# Reading a nanobody interface with a bacterial DUF4177 protein

The target is a bacterial DUF4177 domain-containing protein: MSNQRFEYASVEWLWDSSNLRCNLPNGEEFTRTGTYGEVVTMLTELGSEGWEVASCVANSNWLYWTLKRVIY

The starting binder is a nanobody: EVQLVESGGGLVQPGGSLRLSCAASGRSVSFKPMAWYRQAPGKGRELVAGIVGDGRTKYADSVKGRFTISRDNAKNTLYLQMNSLRPEDTAVYYCAASRTVSSTLSALLEGNLDYWGQGTLVTVSS

The predicted pose of the binder on its target:
């Protein structure tokens, strides 16, 4: 098997502020107020760019997705 | 994979208003940079207004205070409200979008926009 290299991003949903946060590999970060359903839209569009959910963790106030994609 | 279809162009008198729409299909554009560009006869395309993933906007100096870009995420549609129209606003108006989720204003540069509509003509004339 060849060595695969990955880069990472994150998506976060915050219940108390209804915020969606996104962090991308180049240090780009943005936050937008929205709905919980817009998390699926965000993940879907990141998926079209090759991102895959690697893990999701949560507490009572937030969910946090870590995503990875292969660097070619 | 994204199609953009502009509408709302037409003939209007100086001082009038028009609202352009750009319906996106295929994929969501809600978190992607989008822009209105225009091209007058014999001229290059120029940025009119843009919006990035977190909702920040940018306007050409020539349209500031007169034009407003907005996006309806539920309808997957971009708008340009054009008020106080002048003859020099006469052009074909193009909607464009990036394929990439981003909030970077540089994504509004012409070379960074991947999808383009066919354009809608706006004529401002008495």
């Amino acid at each position: 098997m060849s060595n695969q290299r990955f880069e990472y991003a994150s998506v976060e949903w915050l219940w108390d502020s209804s915020n969606l946060r996104c962090n991308l590999p180049n240090g780009e970060e943005f936050t937008r107020t929205g709905t919980y359903g817009e998390v699926v839209t965000m993940l879907t569009e990141l998926g079209s760019e090759g991102w895959e959910v690697a893990s999701c963790v949560a507490n009572s106030n937030w969910l946090y997705w870590t995503l990875k994609r292969v660097i070619y | 994979e994204v199609q953009l279809v502009e509408s709302g162009g037409g003939l209007v008198q100086p001082g009038g208003s028009l609202r352009l729409s750009c319906a996106a299909s295929g994929r969501s554009v809600s978190f992607k940079p989008m822009a209105w560009y225009r091209q007058a006869p014999g001229k290059g395309r120029e940025l009119v207004a843009g919006i990035v993933g977190d909702g920040r906007t940018k306007y050409a100096d020539s349209v500031k205070g007169r034009f407003t870009i907005s996006r309806d995420n539920a309808k997957n549609t971009l708008y340009l409200q054009m008020n106080s129209l002048r003859p020099e606003d006469t052009a074909v108006y193009y909607c464009a979008a990036s394929r990439t989720v981003s909030s970077t204003l540089s994504a509004l540069l012409e070379g960074n926009l991947d999808y383009w509509g066919q354009g809608t003509l706006v004529t401002v004339s008495s």

The site on the target has a strand region, including E28, F30 and R32, and a helical region running from E38 to E49. Its hydrophobic residues F30, M42 and L46 lie among charged ones, notably the acidic E28, E45 and E49. The nanobody reaches this surface with its three binding loops, CDR1, CDR2 and CDR3.

All structures and outcomes here are computed rather than measured, so real binding may differ. Residues are numbered sequentially along each chain, without an antibody numbering scheme. Each mutant is made from, and compared with, the reference: the best design so far, initially the starting nanobody.

## F to H at position 31

After F to H at position 31, how well does the nanobody bind? Probably far less well than before.

In the reference, F31 of CDR1 rests against target F30, R32, T41 and M42, spanning strand and helix. The mutant has no reliable predicted placement. Histidine keeps a ring but is smaller and more polar, which likely suits this patch poorly.

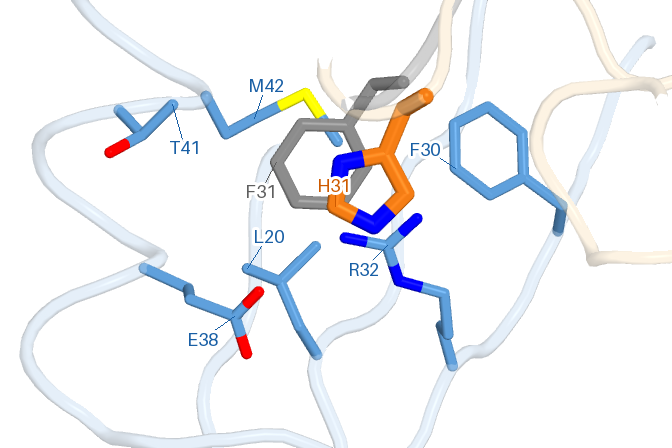
F to H at position 31 is overlaid on the reference pose, with the old side chain gray, the new one orange and target residues, including F30, R32 and M42, blue. In every panel, a dashed line is a polar contact in that particular model; the text counts only contacts that most of the models share.

## V to I at position 101

Does V to I at position 101 compromise recognition of the target? No, predicted recognition is about the same, and the reference keeps valine.

V101 of CDR3 nestles against target F30, M42, E45 and L46, while its backbone hydrogen-bonds to target E49. Isoleucine preserves all of this. Both side chains are branched and hydrophobic, and the extra carbon appears to fit without adding anything.

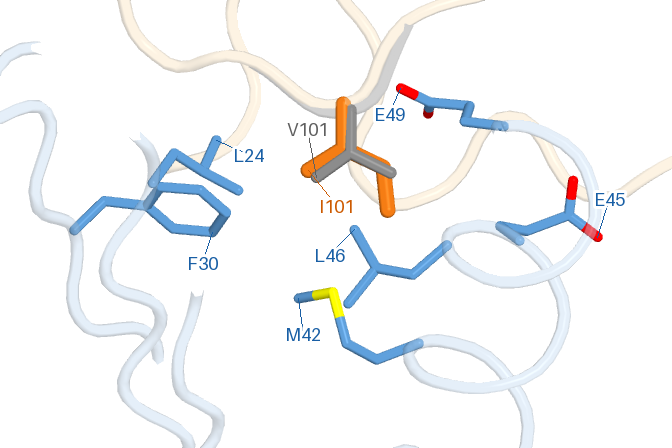
V to I at position 101 is shown with target F30, M42, E45, L46 and E49.

## S to N at position 102

Does S to N at position 102 weaken or strengthen the nanobody's grip? Neither: the modelled grip is essentially unchanged, so the reference stands.

S102 of CDR3 hydrogen-bonds to target E28, which asparagine only grazes. Elsewhere, binder F31 gains contact with target E38. The serine's bond seems either dispensable or easily offset.

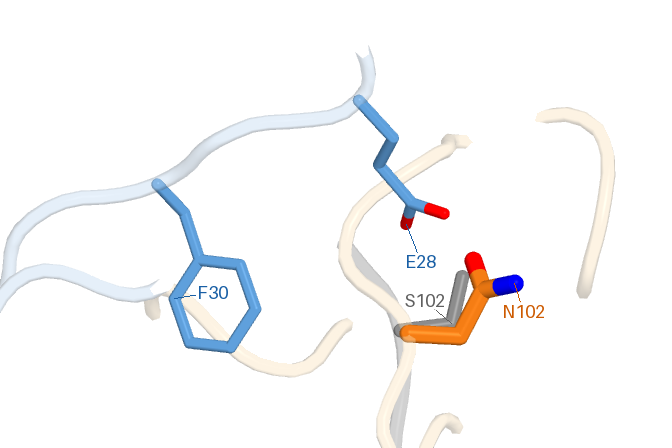
S to N at position 102 is shown with target E28 and F30.

## D to M at position 54

Is D to M at position 54 likely to hurt the interaction? Yes, it is predicted to hurt badly.

D54 of CDR2 lies against target F30. Although methionine is often a good partner for an aromatic ring, this mutant cannot be placed on the target with confidence. Aspartate's short length or its charge may matter to the loop.

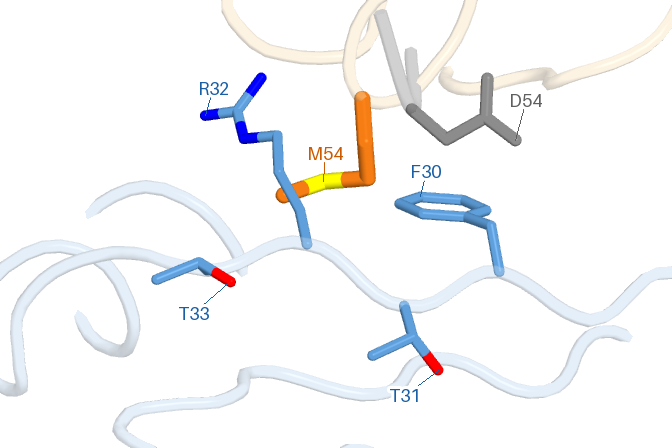
D to M at position 54 is overlaid on the reference pose near target F30, T31 and R32.

## F to E at position 31

What does F to E at position 31 mean for target engagement? Probably much weaker engagement.

The ring that meets target F30, R32, T41 and M42 is gone, and no dependable complex emerges. Glutamate could in principle pair with target R32, but burying a charge beside the hydrophobic residues plausibly costs more than such a pair would return.

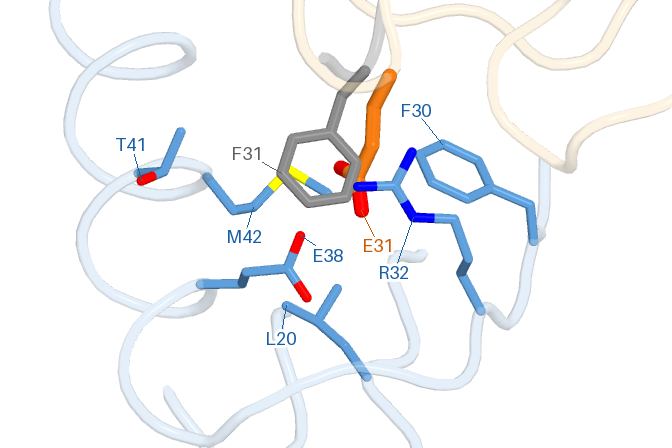
F to E at position 31 is overlaid on the reference pose among target F30, R32, E38 and M42.

## K to L at position 32

How well does the nanobody bind after K to L at position 32? Probably much less well than the reference.

K32 of CDR1 lies along target E45 and forms a salt bridge with it. With leucine, the binding arrangement becomes uncertain. A shorter, uncharged side chain cannot make that bridge, which may account for the drop.

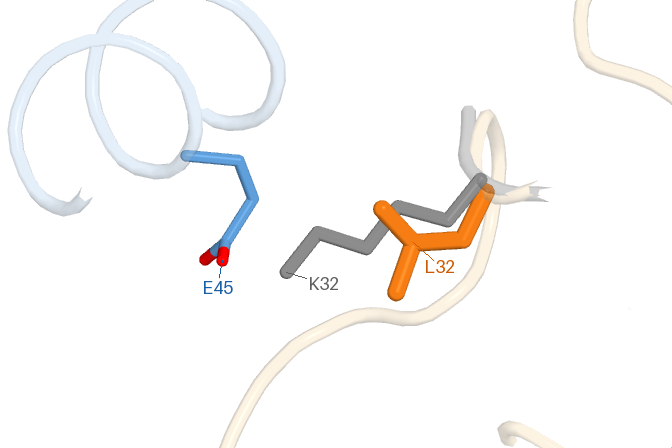
K to L at position 32 is overlaid on the reference pose beside target E45.

## G to Q at position 53

Does G to Q at position 53 compromise recognition? Yes, recognition is predicted to suffer severely.

The backbone of G53 in CDR2 hydrogen-bonds to target R32, so the loop passes close to the target here. The mutant finds no convincing fit. Glutamine's long, polar side chain may crowd this space or alter the loop's shape.

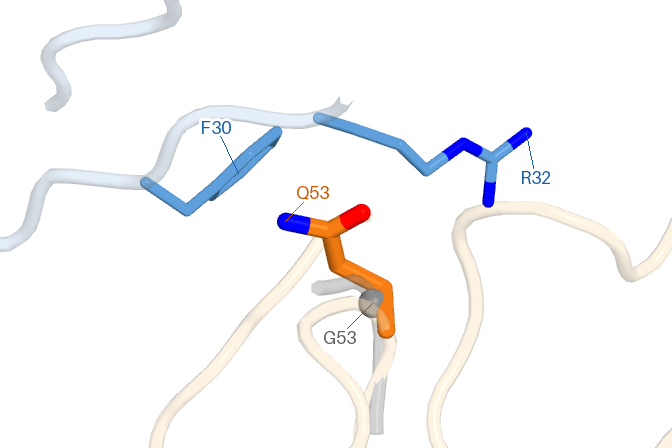
G to Q at position 53 is shown with target F30 and R32.

## D to L at position 54

Would D to L at position 54 loosen or tighten the grip? It is expected to loosen it greatly.

Where binder D54 touches target F30 in the reference, leucine yields no trustworthy interface. As with methionine, a hydrophobic replacement fares poorly, and the contact with F30 does not explain why.

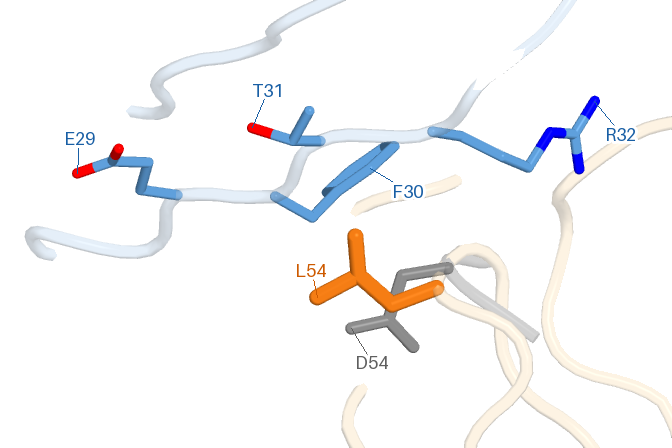
D to L at position 54 is overlaid on the reference pose near target E29, F30 and R32.

## R to Y at position 27

Is R to Y at position 27 likely to harm the interaction? Yes, the predicted interaction is weaker, though the drop is less severe than the earlier ones.

R27 of CDR1 forms a salt bridge with target E45, leans on E45 and S48, and hydrogen-bonds to the target backbone at T44. The tyrosine mutant's placement is unreliable. Losing a positive charge beside the acidic helix is a likely cause.

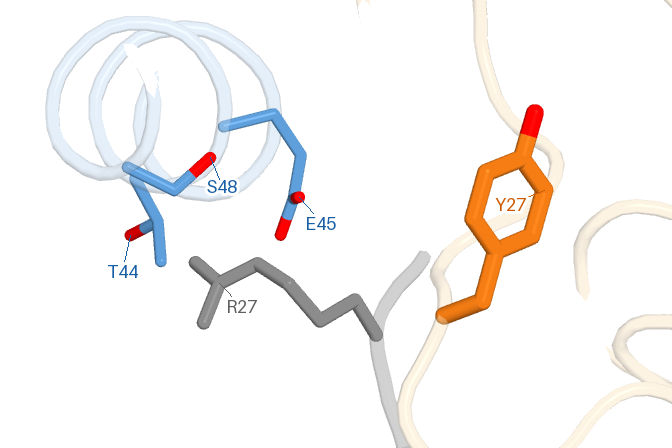
R to Y at position 27 is overlaid on the reference pose by target T44, E45 and S48.

## T to N at position 100

What follows for engagement from T to N at position 100? Probably no real change, and the reference keeps threonine.

At this CDR3 position, both residues sit against target E49, so one small, neutral polar side chain seems as good as the other. Nearby, binder T104 trades its hydrogen bond to target E28 for simple packing.

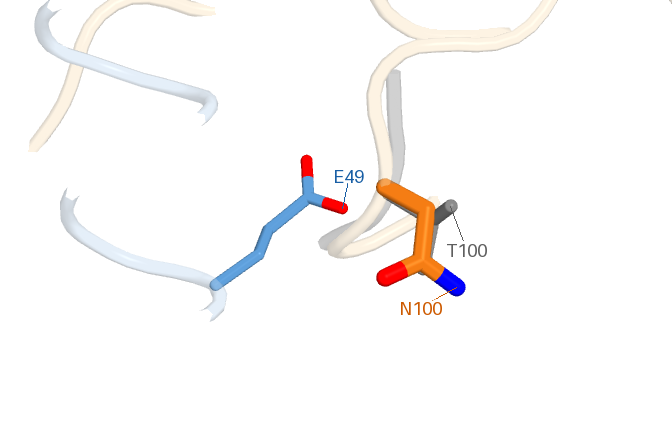
T to N at position 100 is shown with target E49.

## K to F at position 32

With K to F at position 32, how well does the nanobody bind? Probably far worse than before.

Phenylalanine cannot reproduce the lysine's salt bridge to target E45, and the prediction settles on no clear complex. Together with the leucine mutant, this suggests that hydrophobic bulk is no substitute for the charge.

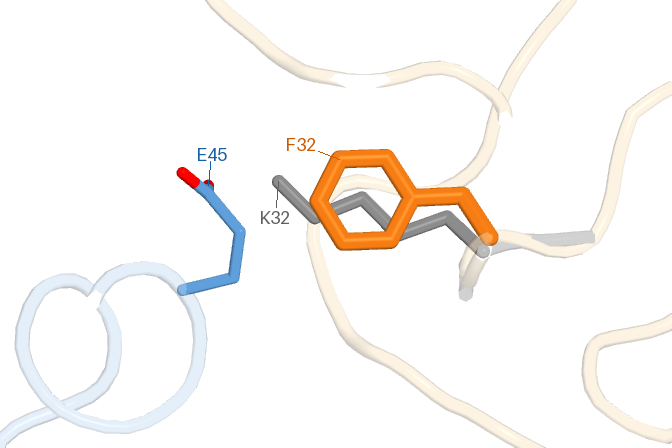
K to F at position 32 is overlaid on the reference pose beside target E45.

## F to T at position 31

Is recognition compromised by F to T at position 31? Yes, computed recognition falls sharply.

Threonine is probably too short to span target F30, R32, T41 and M42 as the ring does, and the mutant's position on the target is left in doubt. Like histidine and glutamate, it offers less hydrophobic surface than phenylalanine.

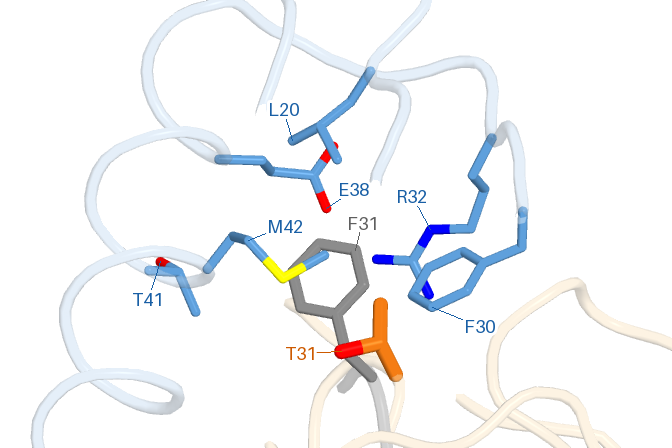
F to T at position 31 is overlaid on the reference pose among target F30, R32, T41 and M42.

## S to F at position 103

Does S to F at position 103 strengthen or weaken the grip? It is predicted to weaken it greatly.

S103 of CDR3 tucks against target F30 while its backbone hydrogen-bonds to target E28. No credible bound arrangement appears with phenylalanine. With the backbone so close to the strand, there may be no room for a large ring.

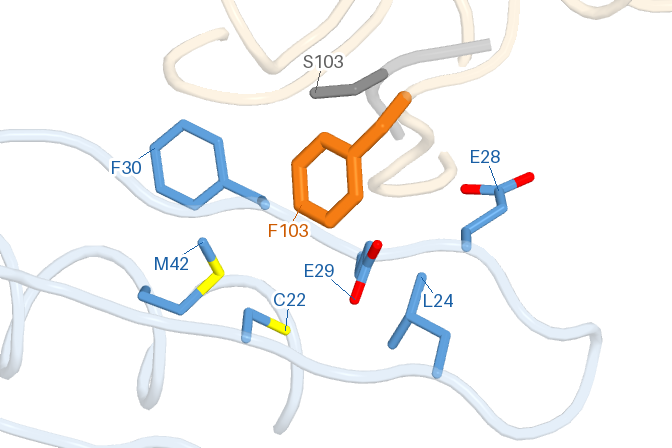
S to F at position 103 is shown with target L24, E28 and F30.

## V to F at position 101

Should V to F at position 101 be expected to hurt the interaction? Yes, it likely does serious harm.

Valine fits among target F30, M42, E45 and L46, whereas the phenylalanine mutant has no well-defined fit. Since isoleucine is tolerated, the trouble is presumably the ring's size and shape.

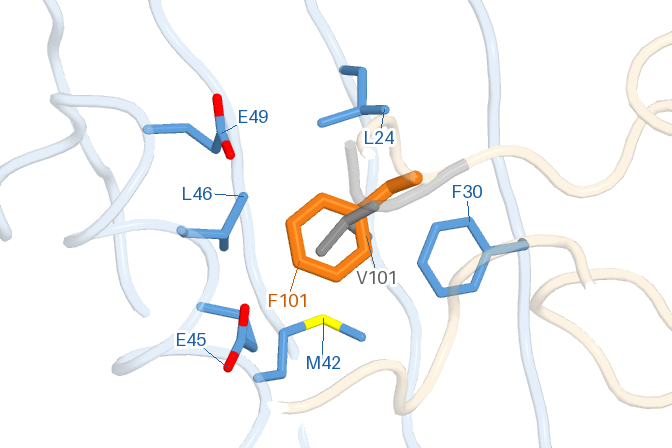
V to F at position 101 is shown with target F30, M42, E45 and L46.

## V to N at position 101

How does V to N at position 101 affect engagement? Engagement probably becomes much weaker.

Asparagine is near valine in size, yet it too gives no reliable complex. Its amide would have to shed water to take valine's place against target F30, M42 and L46, which offer little hydrogen bonding in return. Polarity thus seems to matter here as well as size.

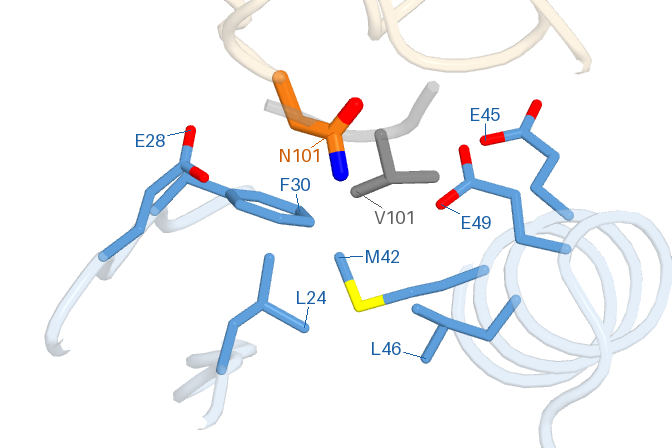
V to N at position 101 is shown with target F30, M42, L46 and E49.

## S to G at position 102

After S to G at position 102, how well does the nanobody bind? Probably better than before, and this mutant becomes the reference.

The serine's hydrogen bond to target E28 disappears, and glycine only brushes target L24, E28 and F30. However, binder T104 gains a backbone hydrogen bond to E28. Glycine can adopt backbone angles that are harder for serine or asparagine, which may let CDR3 settle more comfortably against the strand.

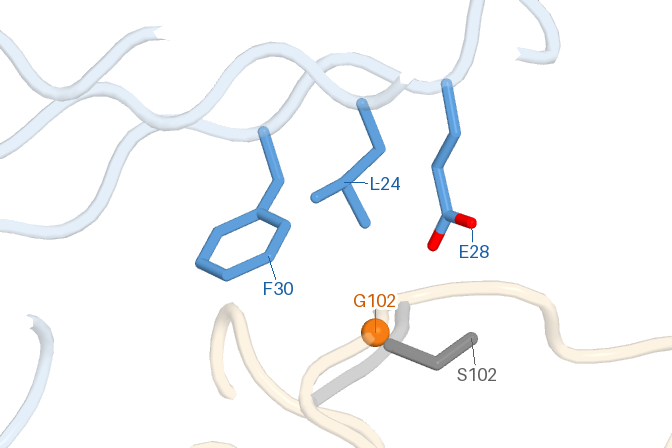
S to G at position 102 is shown with target L24, E28 and F30.

## T to R at position 100

Does T to R at position 100 compromise recognition? No, predicted recognition improves, and the reference now carries R100 along with G102.

Arginine keeps the threonine's contact with target E49, although it also comes near the like charge of target R69. Because neutral asparagine makes no difference here, a reasonable inference is that attraction to this largely acidic site outweighs the repulsion.

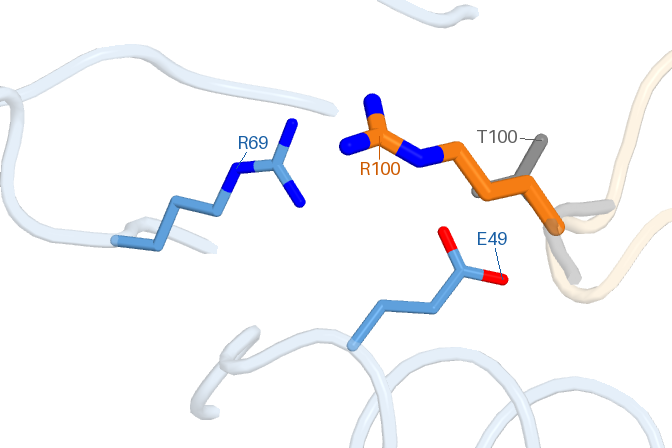
T to R at position 100 is shown with target E49 and R69.

## G to P at position 53

Does G to P at position 53 weaken or strengthen the grip? It strengthens the modelled grip, and P53 joins R100 and G102 in the reference.

The glycine's backbone hydrogen bond to target R32 gives way to proline packing against target F30, a contact that binder D54 now loses. Binder V101 gains contact with target E45 and loses it with M42, and the nanobody's framework R71 no longer sits close to the like-charged target R32. Unlike glutamine, proline is compact and rigid, so it may steady CDR2 while presenting a nonpolar face to the aromatic ring.

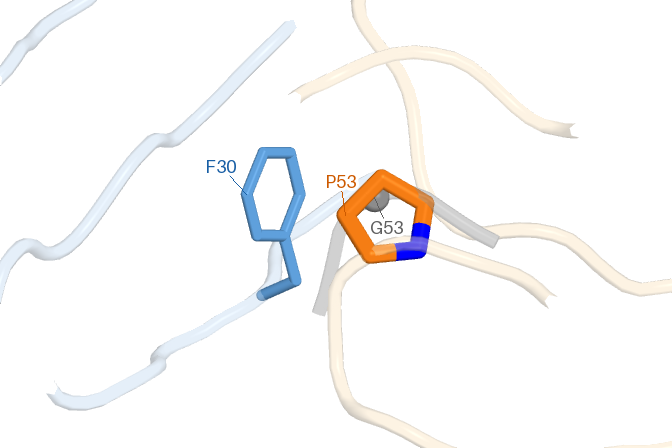
G to P at position 53 is shown with target F30.

## The resulting design

The best design overall combines G to P at position 53, T to R at position 100 and S to G at position 102: EVQLVESGGGLVQPGGSLRLSCAASGRSVSFKPMAWYRQAPGKGRELVAGIVPDGRTKYADSVKGRFTISRDNAKNTLYLQMNSLRPEDTAVYYCAASRRVGSTLSALLEGNLDYWGQGTLVTVSS

It is predicted to bind far better than the starting nanobody, and its interface is modelled with confidence. In this complex, binder R100 also forms a salt bridge with target E28.

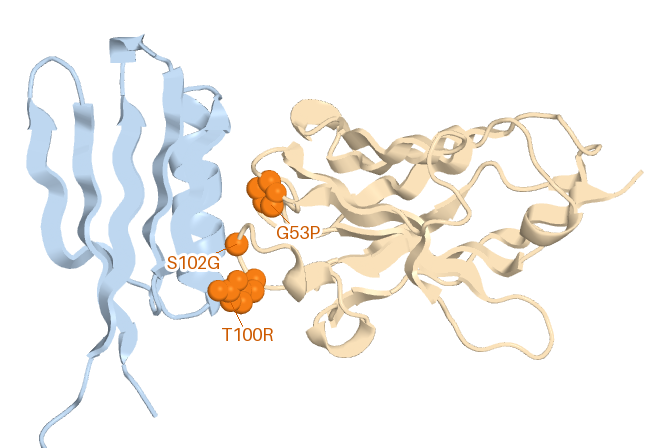
The whole complex is shown with the target pale blue, the binder pale orange and the side chains that differ from the start as orange spheres.

## What this target wants from a binder

The predictions favor a hydrophobic center built on binder positions 31 and 101. Position 31 does best with phenylalanine, which in the final complex meets target L20, F30, R32, E38, T41 and M42. Position 101 suits valine or isoleucine, set against target F30, E45 and L46.

Around that center, they favor positive side chains facing the target's glutamates: binder R27 and K32 at target E45, and binder R100 at target E28 and E49. Along the strand they favor compact binder residues, namely proline at 53, glycine at 102 and serine at 103. Binder S30 also hydrogen-bonds to target R32, though no mutant tests its importance.

The predictions argue against smaller, polar residues at binder position 31, a polar amide or an aromatic ring at 101, and trading the charge at 27 or 32 for uncharged bulk. They also disfavor glutamine at 53, phenylalanine at 103 and, at least alongside G53, methionine or leucine at 54.